# Fitting a nanobody to the bacterial UPF0235 protein BJP36_29955

An arginine on a helix of the target, the bacterial UPF0235 protein BJP36_29955, marks this binding site. The starting nanobody's CDR3 loop packs against it and hydrogen-bonds to it through the loop's backbone. All structures and binding effects here are computed, and none is measured.

Target sequence: MKRRVQVKPNSKHQKIEDSDDGTLKVHLKSPPVDGKANQELIELLAQRFKVPKSRIQIKSGLSSRNKLIEINTNA

Starting nanobody: EVQLVESGGGLVQPGGSLTLSCAASGFTFSRTQMAWYRQAPGKKRELVAFIDSAGNTDSMDSVKGRFTISRDNAKNSVYLQMNSLRAEDTAVYYCAALGSYRIHPSWGQGTLVTVSS

The predicted pose of the binder on its target:
Amino acid sequence: MKRRVQVKPNSKHQKIEDSDDGTLKVHLKSPPVDGKANQELIELLAQRFKVPKSRIQIKSGLSSRNKLIEINTNA
Amino acid sequence: EVQLVESGGGLVQPGGSLTLSCAASGFTFSRTQMAWYRQAPGKKRELVAFIDSAGNTDSMDSVKGRFTISRDNAKNSVYLQMNSLRAEDTAVYYCAALGSYRIHPSWGQGTLVTVSS
Repeated sequence: MKRRVQVKPNSKHQKIEDSDDGTLKVHLKSPPVDGKANQELIELLAQRFKVPKSRIQIKSGLSSRNKLIEINTNA
Repeated sequence: EVQLVESGGGLVQPGGSLTLSCAASGFTFSRTQMAWYRQAPGKKRELVAFIDSAGNTDSMDSVKGRFTISRDNAKNSVYLQMNSLRAEDTAVYYCAALGSYRIHPSWGQGTLVTVSS
């Protein structure tokens, strides 16, 4: 399953907002440096979808606010 | 408060069909992503099927073509149509709400599906 994600780093609180087009707007506390925001994103999405972190992959946009995320549903 | 009530579980023969229902209340259902999970004995709870607020769906590869998730916003309900059931589909099935203001899913109590001769 693939989802488009727009990341807002340096936020006061973590939250996930749904958009009408299916994009997730994800607010992260981490700064967008040294992979910290990407690590927090993976952890947050793993909690939301209740899957192991290994099932969450950033397929594109590693250094971009606009990311394509794959949630691997194969057991 | 979020309430999710699953129903429709039961005993069914291999190759049979079953429809699960989940009645939801306590949140804005039409704007909330919904999912079905299942947990077989001794196994971890796993995502089965997903439906977003726009009606886009996805499912685990092992159930693609056999299970269909759907929603009815007028009835605040989500459904799982299960066809061509197999013994490995035996599990407790959970309805889940993936709400915007919560990171973790909200869960129902589950409904047991047993596929056996």

Numbering runs sequentially along each chain, without an antibody scheme, so the target's arginine is R48, beside F49. Each candidate adds one mutation to the working design, the best so far, and is compared with it.

## CDR3 along the target helix

Problem: Binder L98 rests against target R48 and F49, and its backbone hydrogen-bonds to R48. What does L98→D do?

Solution: It gives a poorer predicted binder, with no reliable placement on the target. A short, charged side chain probably cannot replace leucine against an aromatic ring.

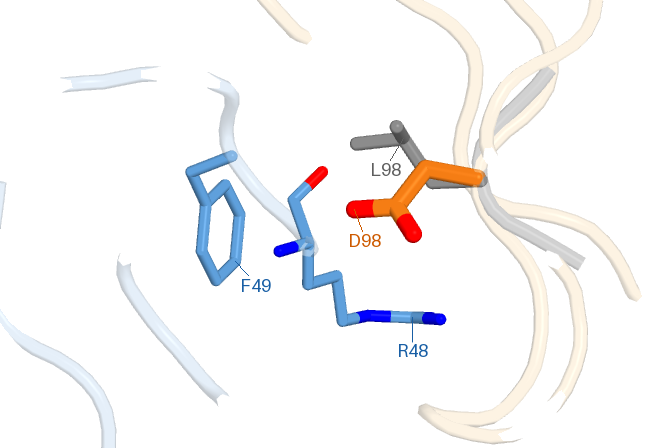
L98→D overlaid on the earlier pose near target R48 and F49, with the old side chain gray, the new one orange and target residues blue. Here and below, any dashes link polar atoms that lie close in one sampled model; a bond that most other predictions lack is treated as absent in the text.

Problem: Binder P105 lies against target R48. How does P105→A fare?

Solution: The result is a predicted loss, and the pose is uncertain. Proline's ring may supply both a close fit and a backbone restraint that alanine lacks.

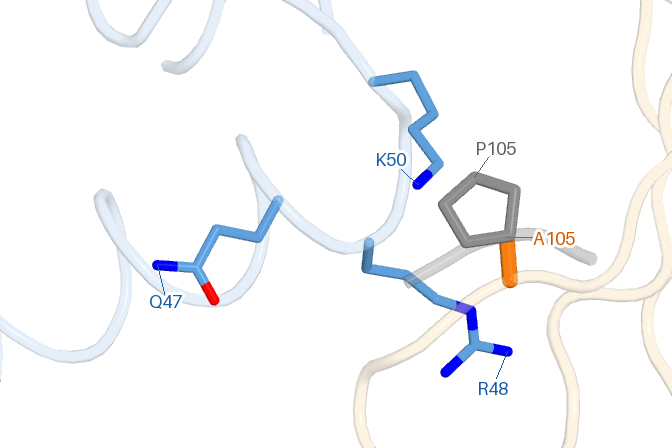
P105→A beside target Q47, R48 and K50.

## CDR1 and the target's first strand

Problem: Binder Q33 hydrogen-bonds to target R3. What follows from Q33→I?

Solution: This candidate is a better predicted binder and becomes the working design. I33 only grazes target D18, while a backbone hydrogen bond to target R48 passes from binder L98 to I103. A nonpolar side chain may suit this spot, though its sparse contacts explain little.

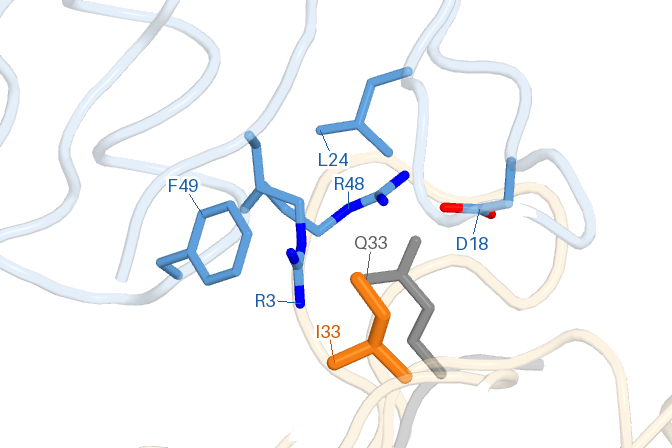
Q33→I among target R3, D18, L24, R48 and F49.

## The middle of CDR3

Problem: Binder I103 sits against target L44 and Q47, with a backbone hydrogen bond to R48. What happens with I103→P?

Solution: A large predicted loss follows, without a dependable pose. Proline has less nonpolar reach, lacks a backbone NH and may bend the loop, any of which could contribute.

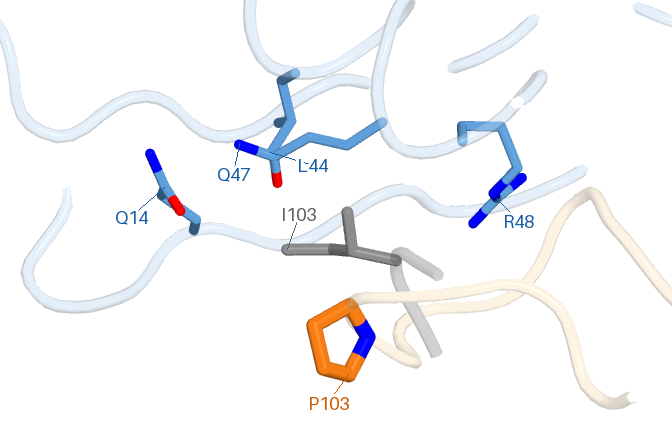
I103→P overlaid on the earlier pose near target Q14, L44, Q47 and R48.

Problem: Binder G99 lightly contacts target R48. How does G99→P compare?

Solution: It is a poorer predicted binder. The backbones of binder P99 and L98 gain hydrogen bonds to R48, while I103 loses its own. Proline may constrain the loop unfavorably, but the contacts do not settle the cause.

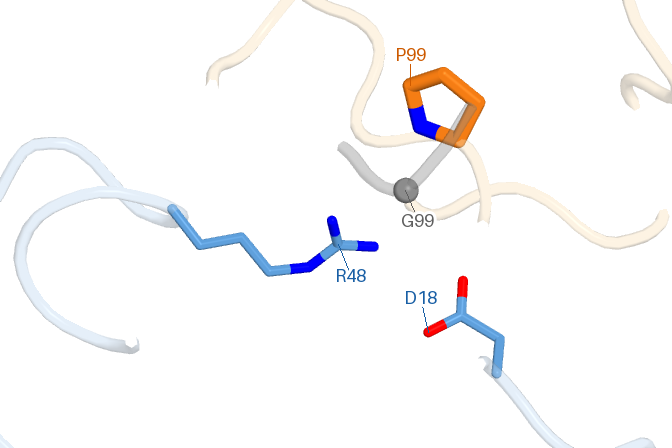
G99→P near target D18 and R48.

Problem: Binder I103 still meets target L44, Q47 and R48. What is the effect of I103→L?

Solution: The mutation brings a predicted loss, and the complex cannot be modelled with confidence. Leucine matches isoleucine in size and greasiness, so the position of the branch probably matters.

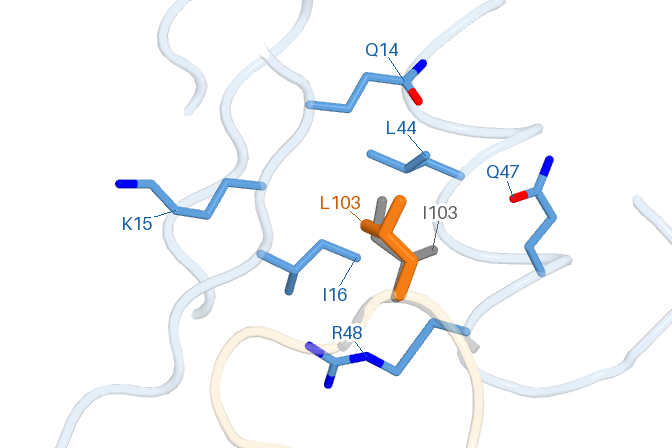
I103→L among target Q14, K15, I16, L44, Q47 and R48.

Problem: With binder G99 just brushing target R48, what does G99→D change?

Solution: The candidate is a poorer predicted binder. D99 makes a backbone hydrogen bond to R48, binder S53 makes one to target D18, and binder S100 meets target E17. These added contacts do not explain the loss, which may reflect a cost of placing charge here.

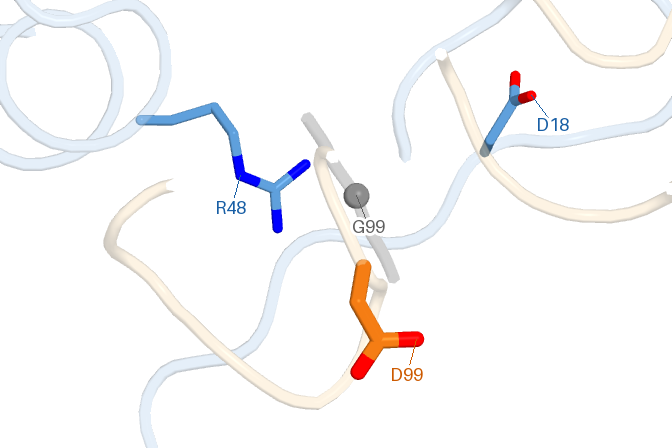
G99→D near target D18 and R48.

## CDR2 and the target's chain ends

Problem: Binder D58 lies against target M1. What comes of D58→A?

Solution: A large predicted gain makes this the working design, now carrying I33 and A58. Alanine only skims target M1 and T73, but binder F50 gains packing against target I71 and T73, and binder D52 against M1. Binder D61 loses its hydrogen bond to target N74. Replacing a charge with a small nonpolar group plausibly lets the surrounding surfaces settle together.

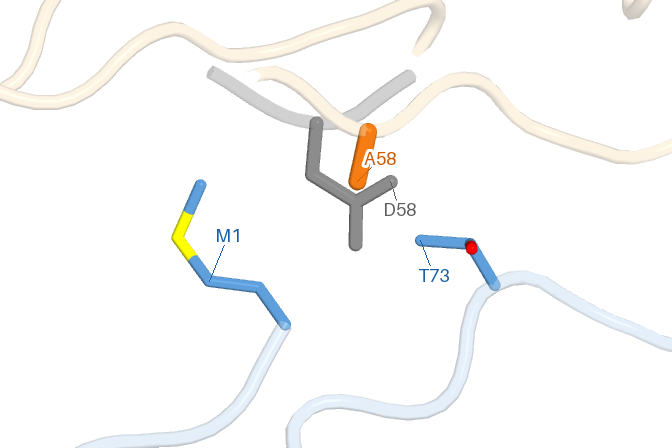
D58→A beside target M1 and T73.

## Loops facing target D18 and D20

Problem: Binder G99 now grazes target D18 and R48. How does G99→V fare?

Solution: Predicted binding is about the same, so glycine stays. Binder V99 and L98 gain backbone hydrogen bonds to R48, and I103 loses its own. Proline produces the same exchange in the earlier working design, so that exchange alone is unlikely to explain proline's loss.

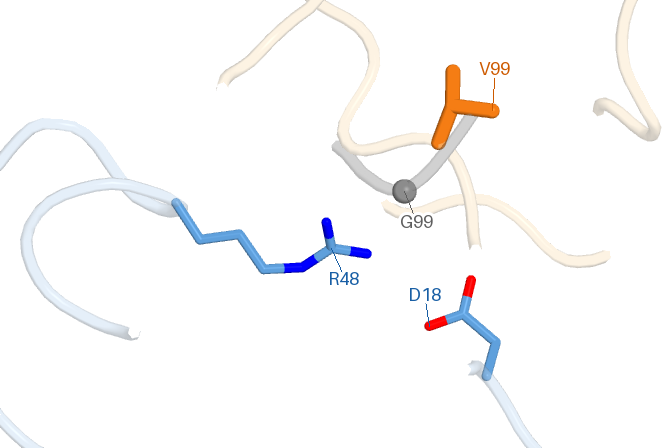
G99→V near target D18 and R48.

Problem: Binder R31, in CDR1, forms a salt bridge with target D20. What does R31→M do?

Solution: There is no clear predicted change, and R31 is kept. Methionine rests against D20 without pairing charges. The salt bridge may be worth little, as is common where water competes for both partners.

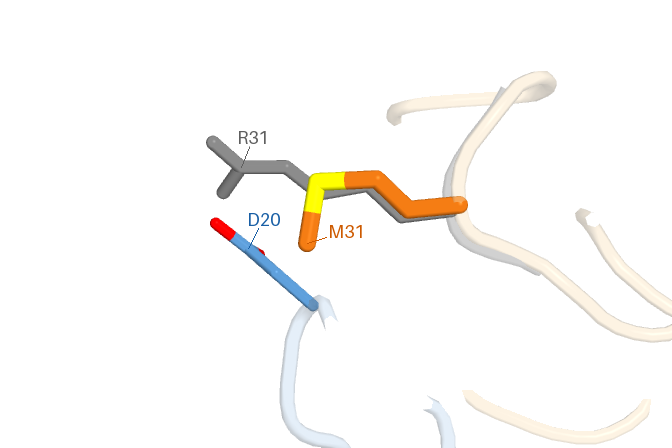
R31→M beside target D20.

## Along CDR2

Problem: The backbone of binder S59 hydrogen-bonds to target T73. What follows from S59→Y?

Solution: A poorer predicted binder results. The hydrogen bond survives, but the neighboring framework residue M60 loses its packing against target R55 and T73. The bulky ring may displace this stretch of the nanobody.

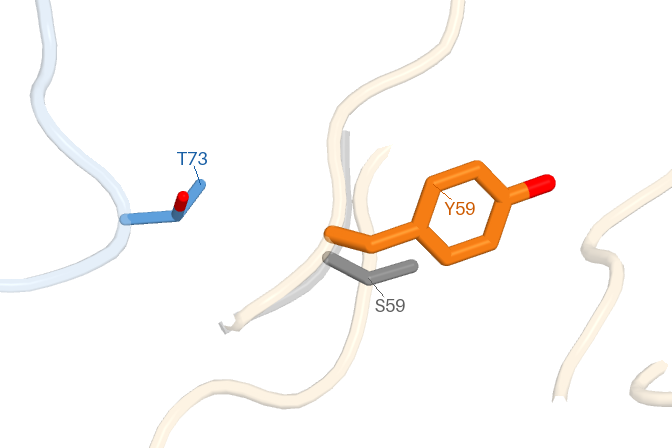
S59→Y beside target T73.

Problem: Binder N56 makes only glancing contact with target M1. How does N56→T compare?

Solution: The two are about level in predicted binding, and N56 remains. Threonine touches M1 just as lightly, suggesting that neither side chain contributes much.

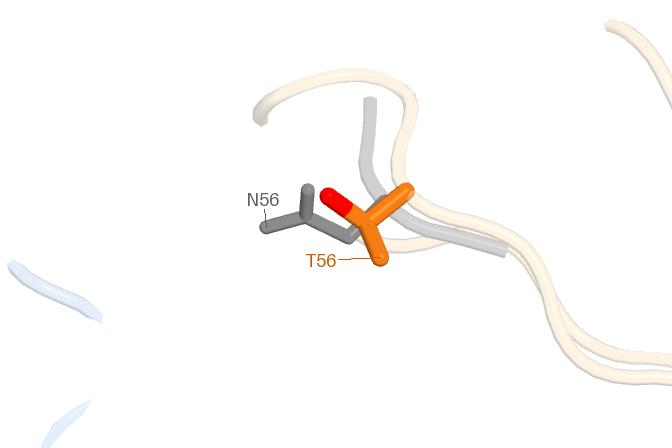
N56→T, with no target residue close enough to be drawn.

## CDR1 and CDR2 side chains

Problem: Binder R31 retains its salt bridge to target D20. What happens with R31→L?

Solution: Predicted binding is essentially unchanged, as is the working design. Leucine scarcely reaches D20. Together with the methionine candidate, this suggests that the charge pair is dispensable.

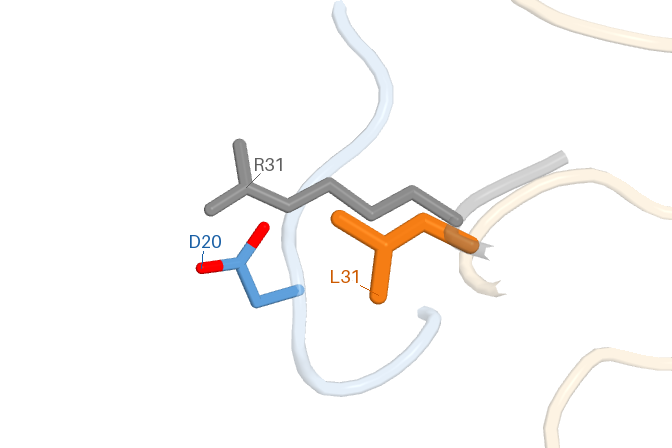
R31→L beside target D20.

Problem: Binder A58 lightly touches target M1 and T73. What is the effect of A58→G?

Solution: The candidate is a far poorer predicted binder and has no trustworthy pose. Smallness alone therefore seems not to explain alanine's advantage. Its methyl group may fill a small space, or glycine may leave the backbone too flexible.

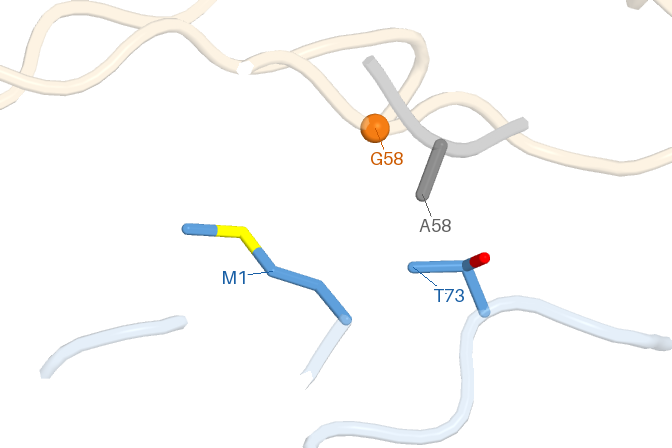
A58→G beside target M1 and T73.

Problem: In the working design, binder I33 now rests on target F49. What does I33→E bring?

Solution: It brings a large predicted loss, with no secure placement. Although target R3 is nearby as a possible partner, the cost of burying a carboxylate beside F49 probably dominates.

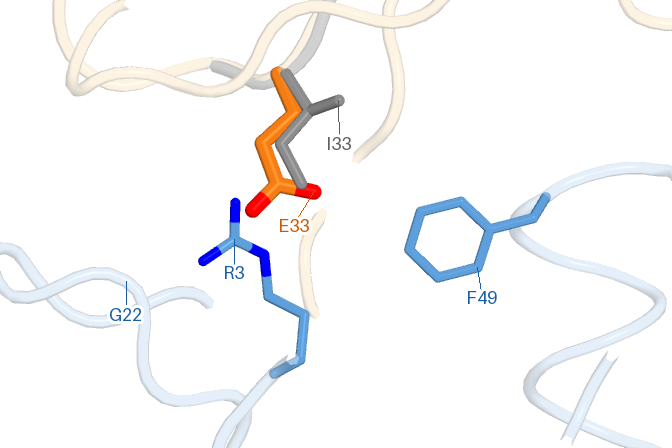
I33→E overlaid on the earlier pose near target R3, G22 and F49.

Problem: Starting from the same contact between binder I33 and target F49, how does I33→M fare?

Solution: It is a better predicted binder, and M33 joins A58 in the working design. Methionine lies against both M1 and F49 of the target, and binder A58 now packs against M1 too. A long, flexible, nonpolar side chain seems to span this patch better than branched isoleucine.

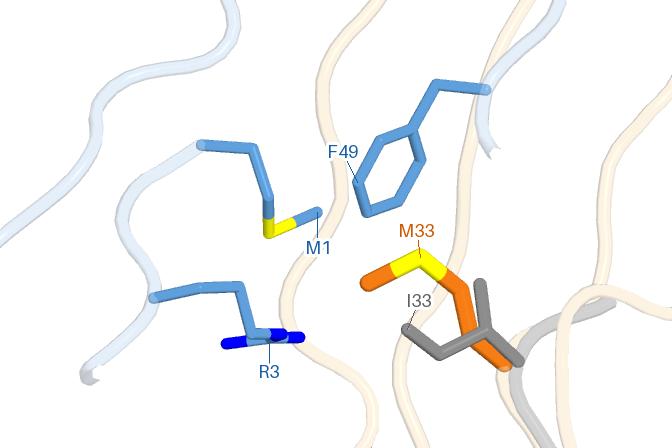
I33→M among target M1, R3 and F49.

## CDR3 between the helix and target D18

Problem: Binder P105 sits against target R48. What comes of P105→W?

Solution: The predicted loss is large, and no pose is reliable. Tryptophan is probably too big for the space. Since alanine also falls short, proline's particular shape appears to matter.

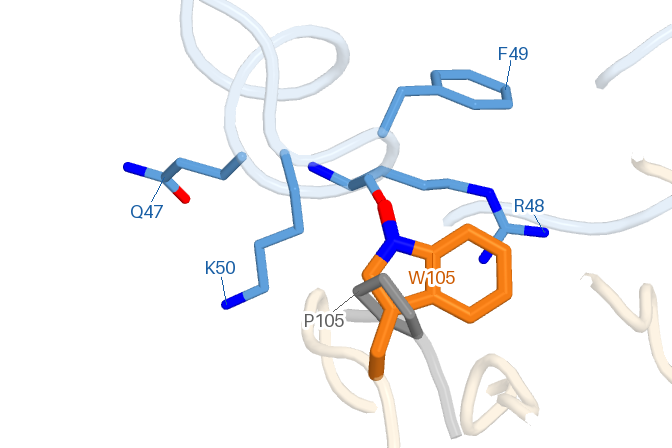
P105→W near target Q47, R48, F49 and K50.

Problem: Binder L98 leans on target F49. What does L98→W do?

Solution: It yields a far poorer predicted binder whose position on the target is uncertain. With aspartate also disfavored, the likely requirement is a nonpolar side chain of moderate size.

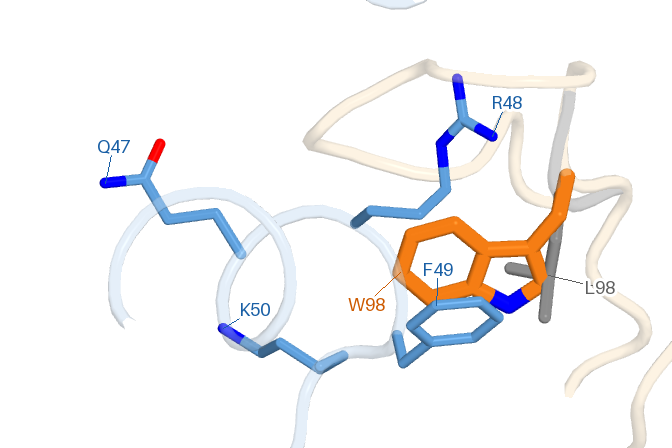
L98→W overlaid on the earlier pose near target Q47, R48, F49 and K50.

Problem: Binder S100 hydrogen-bonds to target D18 through its backbone. How does S100→Y compare?

Solution: Predicted binding holds about steady, and serine stays. Tyrosine only brushes D18 and the hydrogen bond is gone, which suggests that this bond adds little.

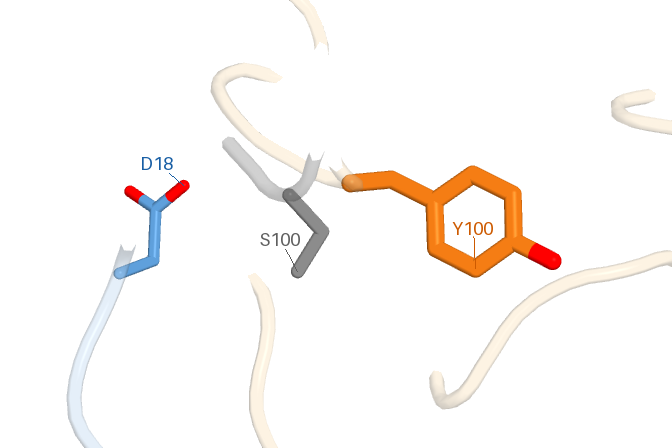
S100→Y beside target D18.

## The whole interface

The best design overall carries Q33→M and D58→A. It is a far better predicted binder than the start, and its interface is modelled with confidence.

Final nanobody: EVQLVESGGGLVQPGGSLTLSCAASGFTFSRTMMAWYRQAPGKKRELVAFIDSAGNTASMDSVKGRFTISRDNAKNSVYLQMNSLRAEDTAVYYCAALGSYRIHPSWGQGTLVTVSS

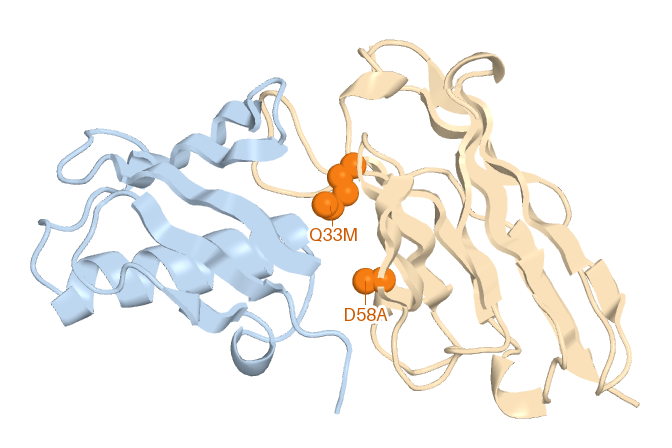
The final complex, with the target pale blue, the binder pale orange and the side chains that differ from the start as orange spheres.

The predictions favor well-fitted nonpolar side chains around target M1 and F49. On the binder, that means methionine at 33 to reach both, alanine at 58 against M1, and leucine at 98 against F49. They also favor keeping the shape of CDR3, with P105 against target R48, and I103 against target Q14, I16 and L44 while its backbone hydrogen-bonds to R48. No replacement tried improves on binder G99.

Other binder residues complete the modelled interface but are not tested by mutation. Y37 and W107 meet target K50, F50 meets target M1 and I71, D52 forms a salt bridge with target R3, and M60 and D61 lie along the target's tail. Binder positions 31, 56 and 100 tolerate the substitutions tried.

The predictions disfavor acidic side chains at binder positions 33, 58, 98 and 99, large aromatic rings at 59, 98 and 105, and proline at 99 or 103. Even glycine at 58, leucine at 103 or alanine at 105 carries a predicted cost, so this target appears to want a close match in shape as well as nonpolar contact.